# Antibody Fv variants against a gamma-glutamylcyclotransferase family protein

The target is a gamma-glutamylcyclotransferase family protein from Synechococcales.

Target sequence: MAGFNSSGDSDPQLVFVYGTLKRGMANHAQLAGTPCLGTAQLQGFSLYDLGPFPMAIATGDPQHRLEGELYAVSPQLLEQLDRFEGAPRLYQRQRQRLGDGRPVWLYVGQPRQVRHVQRIDSGRWLKPPPTSAPPGPGPSPGPKR

Starting Fv, with heavy chain (HC) and light chain (LC) each numbered sequentially: VH: EVQLVESGGGLVQPGKSLKLSCEASGFTFSSYEMHWVRQAPGRGLESVAYISSDGSTSKYADAVKGRFTVSRDNAKNLLFLQMNILKSEDTAMYYCARDYPGFDYWGQGTMVTVSS VL: DIQMTQSPSSLPASLGDRVTINCQASQDVYIFLNWYQQKPGKAPKLLIYYEKKLYDGVPSRFSGSGSGRDSSFTISSLESEDIGSYYCQQDLSLPATFGPGTKLEIK

Modelled complex:
Amino acid sequence: MAGFNSSGDSDPQLVFVYGTLKRGMANHAQLAGTPCLGTAQLQGFSLYDLGPFPMAIATGDPQHRLEGELYAVSPQLLEQLDRFEGAPRLYQRQRQRLGDGRPVWLYVGQPRQVRHVQRIDSGRWLKPPPTSAPPGPGPSPGPKR
Amino acid sequence: EVQLVESGGGLVQPGKSLKLSCEASGFTFSSYEMHWVRQAPGRGLESVAYISSDGSTSKYADAVKGRFTVSRDNAKNLLFLQMNILKSEDTAMYYCARDYPGFDYWGQGTMVTVSS
Amino acid sequence: DIQMTQSPSSLPASLGDRVTINCQASQDVYIFLNWYQQKPGKAPKLLIYYEKKLYDGVPSRFSGSGSGRDSSFTISSLESEDIGSYYCQQDLSLPATFGPGTKLEIK
Repeated sequence: MAGFNSSGDSDPQLVFVYGTLKRGMANHAQLAGTPCLGTAQLQGFSLYDLGPFPMAIATGDPQHRLEGELYAVSPQLLEQLDRFEGAPRLYQRQRQRLGDGRPVWLYVGQPRQVRHVQRIDSGRWLKPPPTSAPPGPGPSPGPKR
Repeated sequence: EVQLVESGGGLVQPGKSLKLSCEASGFTFSSYEMHWVRQAPGRGLESVAYISSDGSTSKYADAVKGRFTVSRDNAKNLLFLQMNILKSEDTAMYYCARDYPGFDYWGQGTMVTVSS
Repeated sequence: DIQMTQSPSSLPASLGDRVTINCQASQDVYIFLNWYQQKPGKAPKLLIYYEKKLYDGVPSRFSGSGSGRDSSFTISSLESEDIGSYYCQQDLSLPATFGPGTKLEIK
């Protein structure tokens, strides 16, 4: 990633995922087989456990760390992820920089959404997919489980 | 301990204006988003306005957009609803409510009657 | 805007009954679905938030369930103090919207 930007619609963009989209989690298939580029950490975010899914909140505090995985996604897949994540109503897609300077996207909530929710102090969501009661018919949109 | 007290309701003619106030106590008001909710006599609940904790963002129901303005004074623990160009369908009990996941504290309401 | 509906609009029930009220949203509201009780002449009281969590001090006979667009509220054993109106509400999209209400009556 040079400091000079090209404006091609086909350019892949880096997405940092920390919840149900991670490998082994309930919604990983939404990444459409895109290979994981590795793990990463972001500072300035606190992580909360809403039950079926986690939610990161921007804090600006460098002691607040968020662990996740990186994926290079096409602009088309990014639009699909926006719909899956219920943006902008459920999550908002936010630009951040990794420690190496590469820009990434991640999906964050708002403080009001987690005001009385348990914080995950490790910054790492490890909860196995929630056991579903037999699922209802049809797919569930947005981040679940 | 948490209290919300509305005031400023009354009888008003169509086309006129009225300003409601809500005084908050027992919590850190500036840390909470706030709402105005109304209920016409014998009817259900209708959210009319939202304001963010720092007052920088406001949202309105379509029925009141352009006529009502929500504001707050965090130094004085006050929430306001300026209601302009009042219509008979604005007749309702008006509540202020604290944003929690859900609205956990409500005032007792102030009645606004718009009648010619 | 997210439209909310409730059924039934009026619900007569006997003491000790299990009571269920249903709520539907026009769009997925995820877990951002709340339930309120309103007694005549009083402000509403929050009972359930995040779809299923009981607000502090709310009796355990009250519960919420559902997913996405379809939610329900249950009183496991109706008590005389449960008379009143019940509202679901989404607060995912602001301004929040309420269902039209369900009037619960002891017969």

Every structure here is a prediction, and all statements about binding are inferred from those structures rather than measured.

## CDR-H3 and the light-chain loops

The predicted verdict on HC Asp99Arg + LC Tyr30Ala + LC Ile31Leu is sharply reduced binding against the starting baseline. HC Asp99, in CDR-H3, forms a salt bridge with target Arg112, which an arginine would probably repel. In CDR-L1, LC Tyr30 rests on target Leu90 and Pro143, and LC Ile31 on target Leu50 and Pro52. The variant has no reliable pose, and the three effects cannot be separated.

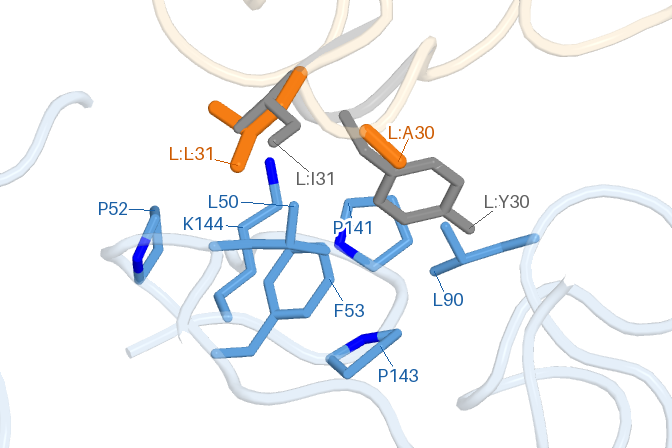
LC Tyr30Ala + LC Ile31Leu overlaid on the baseline pose near target Leu50, Pro52, Leu90 and Pro143, with old side chains gray, new ones orange and target residues blue. Here and below, any dashes link polar atoms that lie close in one sampled model; the text follows the consensus of the predictions, so the two can differ.

With HC Pro101Tyr, the binder is predicted to grip the target worse. HC Pro101 lies against target His116, while the tyrosine variant cannot be placed with confidence. Proline's compact, rigid ring may help shape CDR-H3.

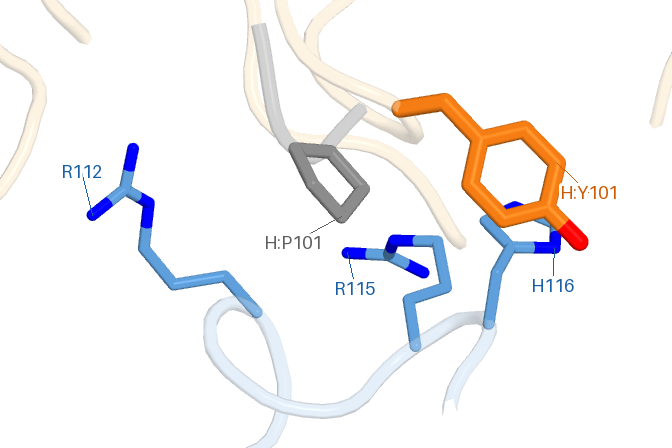
HC Pro101Tyr overlaid on the baseline pose near target Arg112, Arg115 and His116.

With LC Tyr30Leu, the modelled hold on the target loosens greatly, and the pose becomes uncertain. Leucine is still hydrophobic, so the surface at target Leu90 and Pro143 appears to need something more from tyrosine, perhaps its broad ring.

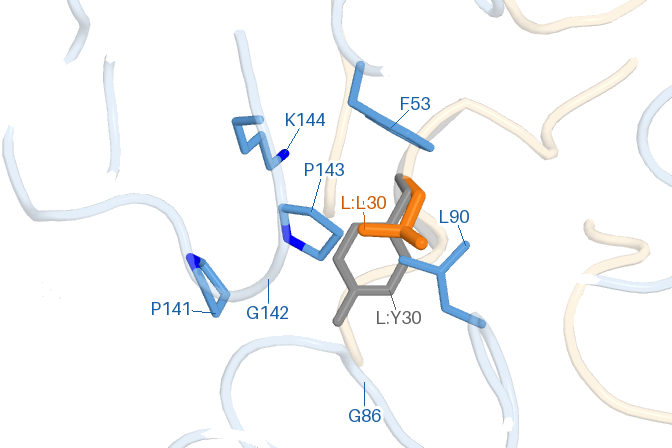
LC Tyr30Leu overlaid on the baseline pose near target Leu90 and Pro143.

The computed verdict on HC Asp99Asn + LC Tyr50Glu + LC Leu94Met is much weaker binding. No dependable pose emerges. Asparagine removes the charge facing target Arg112, which LC Leu94 also touches. Glutamate replaces a CDR-L2 ring that covers target Leu50, Gln113 and Val117 and hydrogen-bonds to the Gln113 backbone, plausibly a poor trade on a partly nonpolar patch.

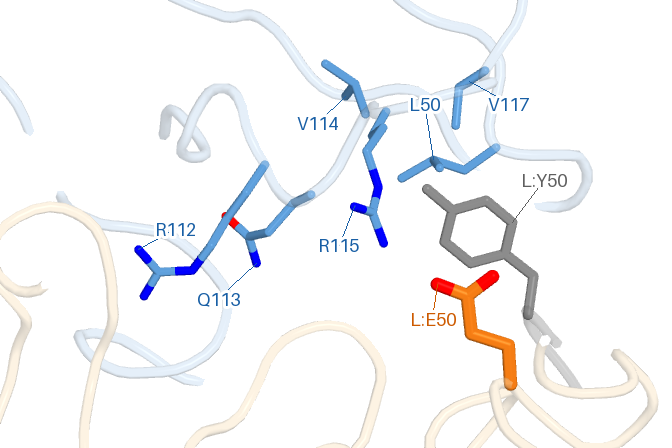
LC Tyr50Glu near target Leu50, Gln113 and Val117.

With HC Pro101Glu + LC Tyr30Lys + LC Leu92Gly, the predicted grip is far worse. Two positions that already look sensitive become charged, and glycine removes the CDR-L3 side chain lying against target Arg89 and Leu90. The new contacts cannot be modelled reliably.

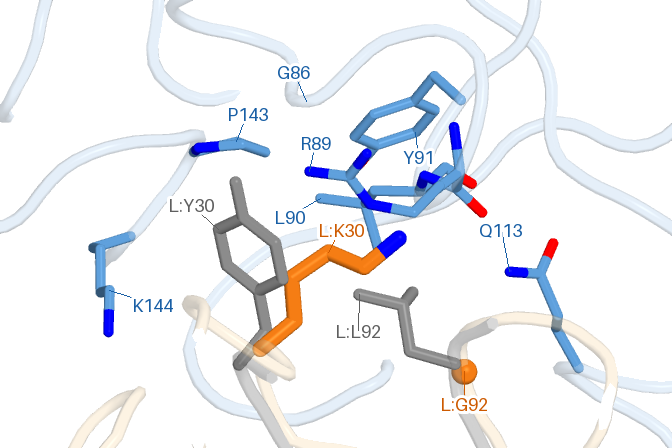
LC Tyr30Lys + LC Leu92Gly overlaid on the baseline pose near target Arg89, Leu90 and Pro143.

## Around target Arg89 and Leu90

With LC Ser93Glu, the predicted hold tightens greatly. Serine only grazes target Arg89, whereas the longer, negative glutamate forms a salt bridge with it, the likely source of the gain. The pose shifts, bringing HC Tyr32 against target His116, HC Asp99 against target Arg115 and LC Gln27 against target Arg89. This variant becomes the baseline.

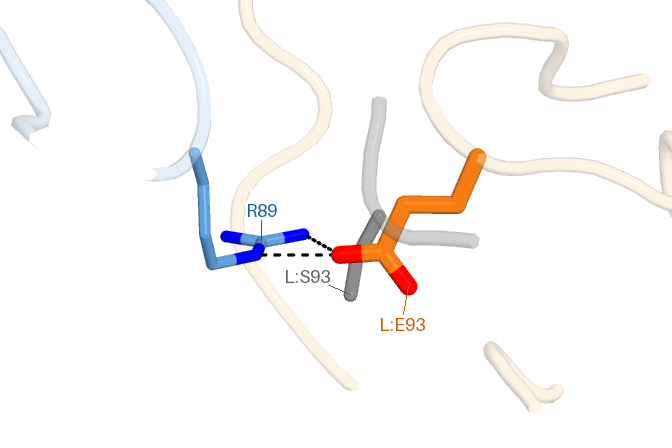
LC Ser93Glu beside target Arg89.

The modelled verdict on LC Tyr30Arg + LC Ile31Thr + LC Lys53Arg is greatly reduced binding. In the baseline, LC Tyr30 covers target Gly86 and Leu90, LC Ile31 meets target Leu50, Pro52 and Phe53, and LC Lys53 hardly reaches the target. Polar replacements probably suit these nonpolar surfaces poorly, though the variant's pose is too uncertain to show it.

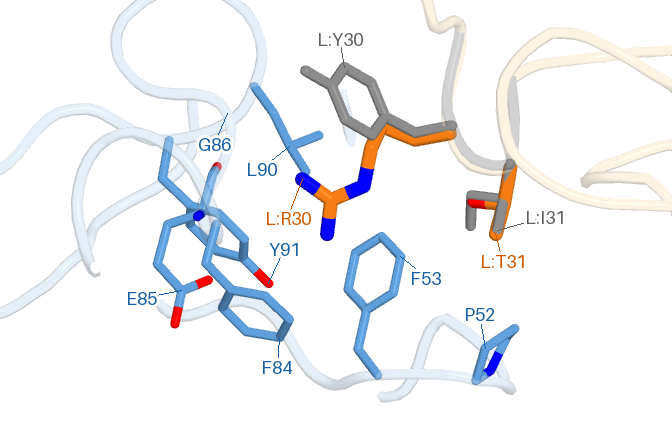
LC Tyr30Arg + LC Ile31Thr overlaid on the baseline pose near target Pro52, Phe53, Gly86 and Leu90.

## Around target His116 and Pro52

With HC Tyr100Trp + LC Glu51Trp + LC Asp91Trp, the binder is expected to grip better. HC Trp100 keeps the contact with target His116 and adds a hydrogen bond to it. LC Trp51 reaches target Pro52, where glutamate had no steady partner. LC Trp91 gives up a salt bridge to target Arg115, but keeps the backbone hydrogen bond to target Arg112 and lies against that residue.

The pose shifts, shedding some contacts while HC Asp99 and LC Tyr50 gain backbone-mediated hydrogen bonds with target Arg115. No single tryptophan can take the credit, and all three enter the baseline.

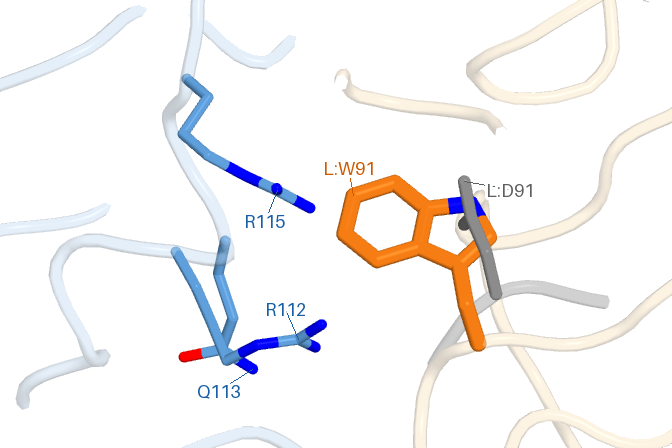
LC Asp91Trp near target Arg112, Gln113 and Arg115.

With HC Trp100Tyr + LC Ile31Val + LC Trp51Ile, the computed hold loosens. LC Val31 keeps isoleucine's partners, but HC Tyr100 lacks the hydrogen bond to target His116, and LC Ile51 falls short of target Pro52. The shifted pose also breaks the salt bridge between HC Asp99 and target Arg115. Any of these losses may contribute.

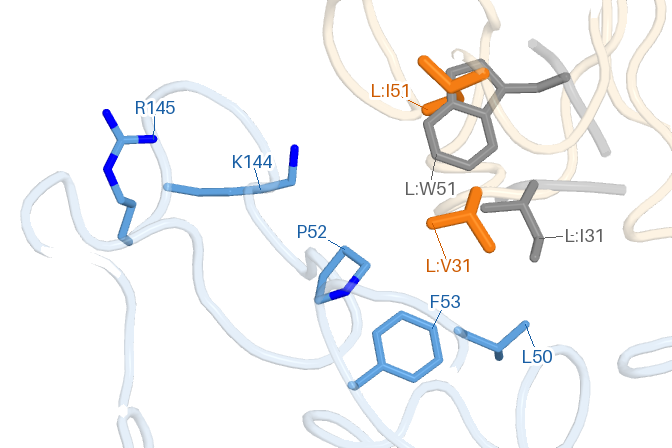
LC Ile31Val + LC Trp51Ile near target Leu50, Pro52 and Phe53.

The predicted verdict on HC Ser53Lys + HC Trp100Phe + HC Phe103Leu is improved binding. HC Phe100 stays against target His116 without a hydrogen bond, so that bond seems dispensable. HC positions 53 and 103 make no steady target contact before or after. LC Trp51 leaves target Pro52 and now lies against Pro141 and Gly142, while framework LC Ser67 also reaches target Pro141. The contacts do not clearly explain the gain. This variant is the new baseline.

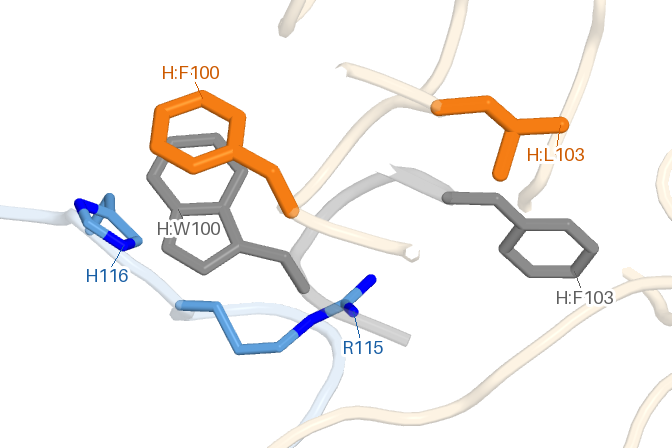
HC Trp100Phe + HC Phe103Leu near target Arg115 and His116.

With HC Pro101Tyr + LC Ile31Val + LC Trp51Ile, the modelled grip is much worse. HC Tyr101 keeps target His116 but loses proline's contact with Arg115. LC Val31 retains only target Pro52, giving up Leu50 and Pro141, and LC Ile51 has no lasting contact. HC Phe100 gains backbone hydrogen bonds in the shifted pose, but those linking HC Asp99 and LC Tyr50 to target Arg115 disappear.

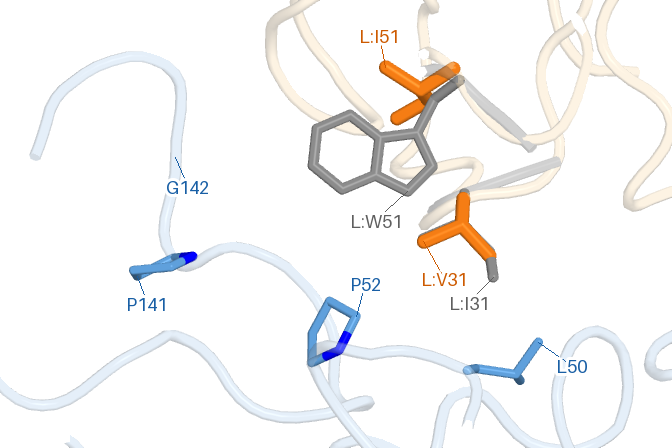
LC Ile31Val + LC Trp51Ile near target Leu50, Pro52, Pro141 and Gly142.

With HC Pro101Leu + LC Ile31Leu + LC Trp91Tyr, the expected hold loosens sharply, leaving no trustworthy pose. The replacements stay hydrophobic or aromatic, which suggests that shape matters too. Leucine lacks proline's ring and branches differently from isoleucine, and tyrosine offers target Arg112 and Gln113 less surface than tryptophan.

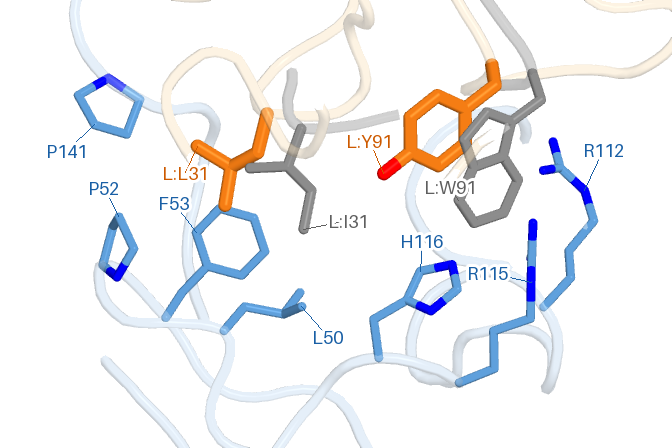
LC Ile31Leu + LC Trp91Tyr near target Leu50, Pro52, Arg112 and Pro141.

## The target's arginines

The computed verdict on HC Glu33Tyr + LC Tyr30Val + LC Trp91Glu is greatly reduced binding. In CDR-H1, HC Tyr33 still touches target Arg112 but loses glutamate's salt bridges to Arg112 and Arg115. LC Glu91 bridges to both, evidently without offsetting the losses. LC Val30 keeps target Leu90 and trades Pro139 for Phe53. The hydrogen bonds from HC Asp99 and LC Tyr50 to target Arg115 again vanish.

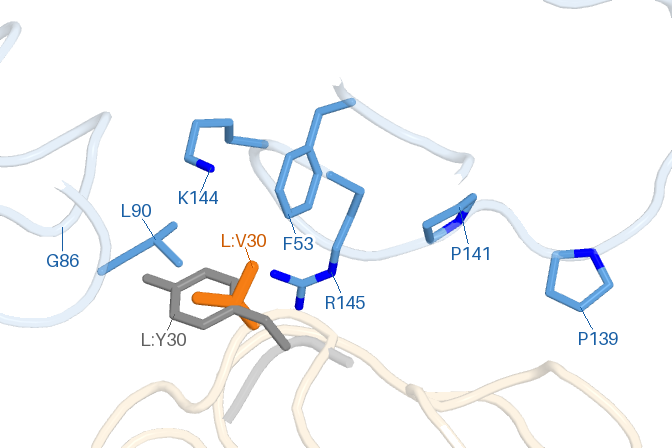
LC Tyr30Val near target Phe53, Leu90 and Pro139.

With HC Glu33Asp + HC Phe100Leu + LC Leu92Asp, the binder is predicted to grip far worse, and its placement is uncertain. The shorter HC Asp33 may struggle to reach target Arg112 and Arg115. HC Leu100 removes the ring facing target His116, and LC Asp92 puts a charge beside target Leu90.

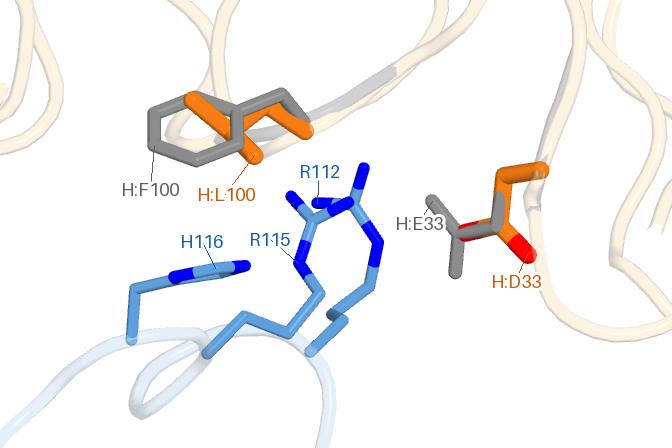
HC Glu33Asp + HC Phe100Leu overlaid on the baseline pose near target Arg112, Arg115 and His116.

With HC Glu33Gln + HC Asp99Val + LC Ile31Val, the modelled hold loosens greatly. Both acids that pair with target Arg112 and Arg115 become neutral. That is a likelier cause than trimming LC Ile31, but there is no reliable pose to support the inference.

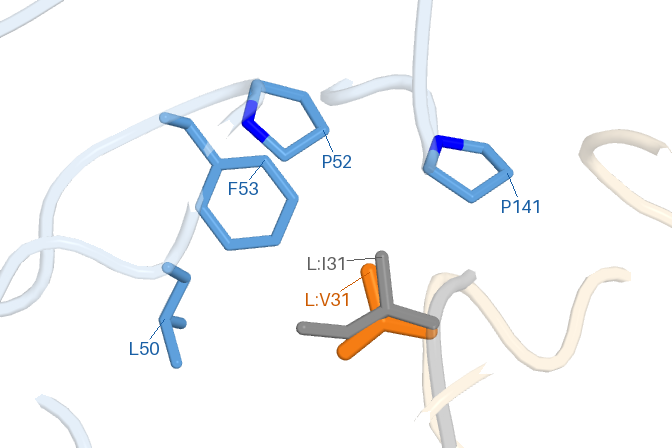
LC Ile31Val overlaid on the baseline pose near target Leu50, Pro52 and Pro141.

The predicted verdict on LC Leu92Asp is much weaker binding. Aspartate gains a salt bridge to target Arg89 but gives up leucine's close fit against Arg89 and Leu90. The pose shifts, and lost contacts include LC Ile31 with target Pro52 and LC Ser67 with target Pro141. With LC Glu93 already paired to that arginine, nonpolar cover appears more valuable here than another charge.

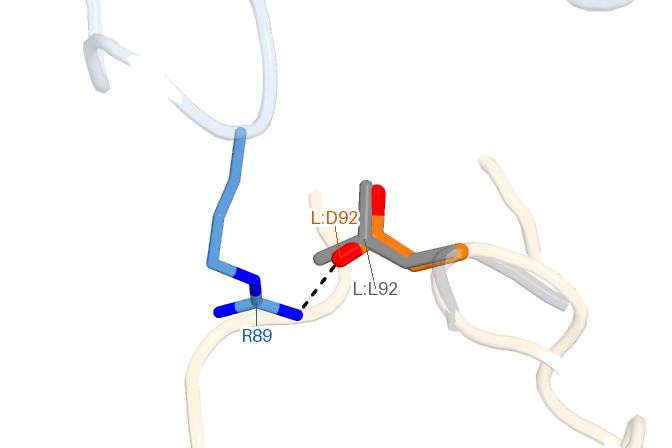
LC Leu92Asp beside target Arg89, with the baseline binder overlaid on the new pose.

With HC Phe100Tyr + LC Ile31Val + LC Trp91Asp, the computed grip is far worse. HC Tyr100 still meets target His116, while LC Val31 keeps target Pro52 and trades Leu50 and Pro141 for Phe53. LC Asp91 forms salt bridges with target Arg112 and Arg115, but loses tryptophan's surface contact and the backbone hydrogen bond to Arg112. The pose shifts, and the hydrogen bonds from HC Asp99 and LC Tyr50 to target Arg115 are lost once more.

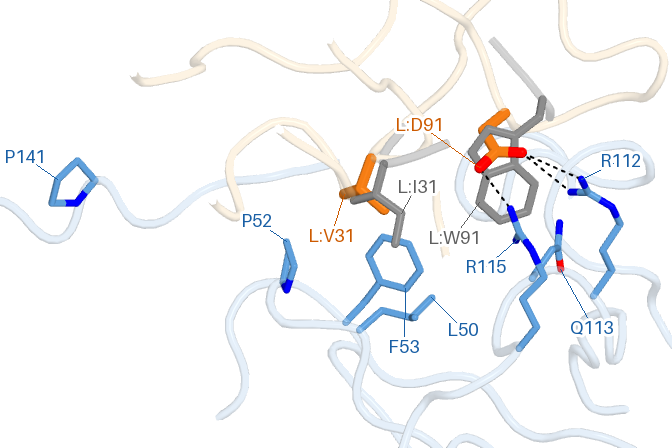
LC Ile31Val + LC Trp91Asp near target Pro52, Phe53, Arg112 and Arg115.

## The whole interface

The best design carries HC Ser53Lys + HC Tyr100Phe + HC Phe103Leu + LC Glu51Trp + LC Asp91Trp + LC Ser93Glu. It is predicted to bind far better than the start, with a confidently modelled interface.

Final sequence: VH: EVQLVESGGGLVQPGKSLKLSCEASGFTFSSYEMHWVRQAPGRGLESVAYISKDGSTSKYADAVKGRFTVSRDNAKNLLFLQMNILKSEDTAMYYCARDFPGLDYWGQGTMVTVSS VL: DIQMTQSPSSLPASLGDRVTINCQASQDVYIFLNWYQQKPGKAPKLLIYYWKKLYDGVPSRFSGSGSGRDSSFTISSLESEDIGSYYCQQWLELPATFGPGTKLEIK

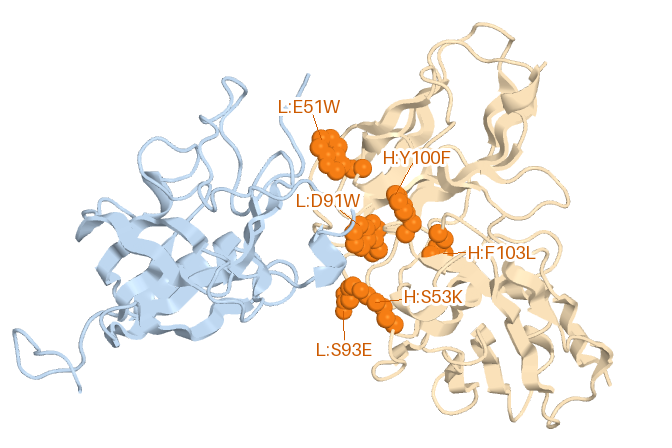
The final complex, with the target pale blue, the binder pale orange and side chains that differ from the start as orange spheres.

The predictions favor acids at specific positions: HC Glu33 and HC Asp99 facing target Arg112 and Arg115, and LC Glu93 facing target Arg89. Only the last is shown to help by a single mutation.

Around these charges, they favor well-fitted rings and nonpolar side chains. Single mutations support keeping LC Tyr30 and LC Leu92 over target Leu90, and HC Pro101 at target His116. Combined mutations, which are weaker evidence, support an aromatic at HC position 100, LC Trp91 against target Arg112 and Gln113, LC Tyr50 along the backbone of target Gln113 and Arg115, and LC Ile31 and LC Trp51 against the target surface formed by Leu50, Pro52, Pro141 and Gly142.

The predictions argue against removing the two HC acids, shrinking the CDR-L1 side chains, or placing an acid at LC position 91 or 92 simply because an arginine is within reach. On this target, a new salt bridge looks useful when it leaves the surrounding nonpolar contacts intact.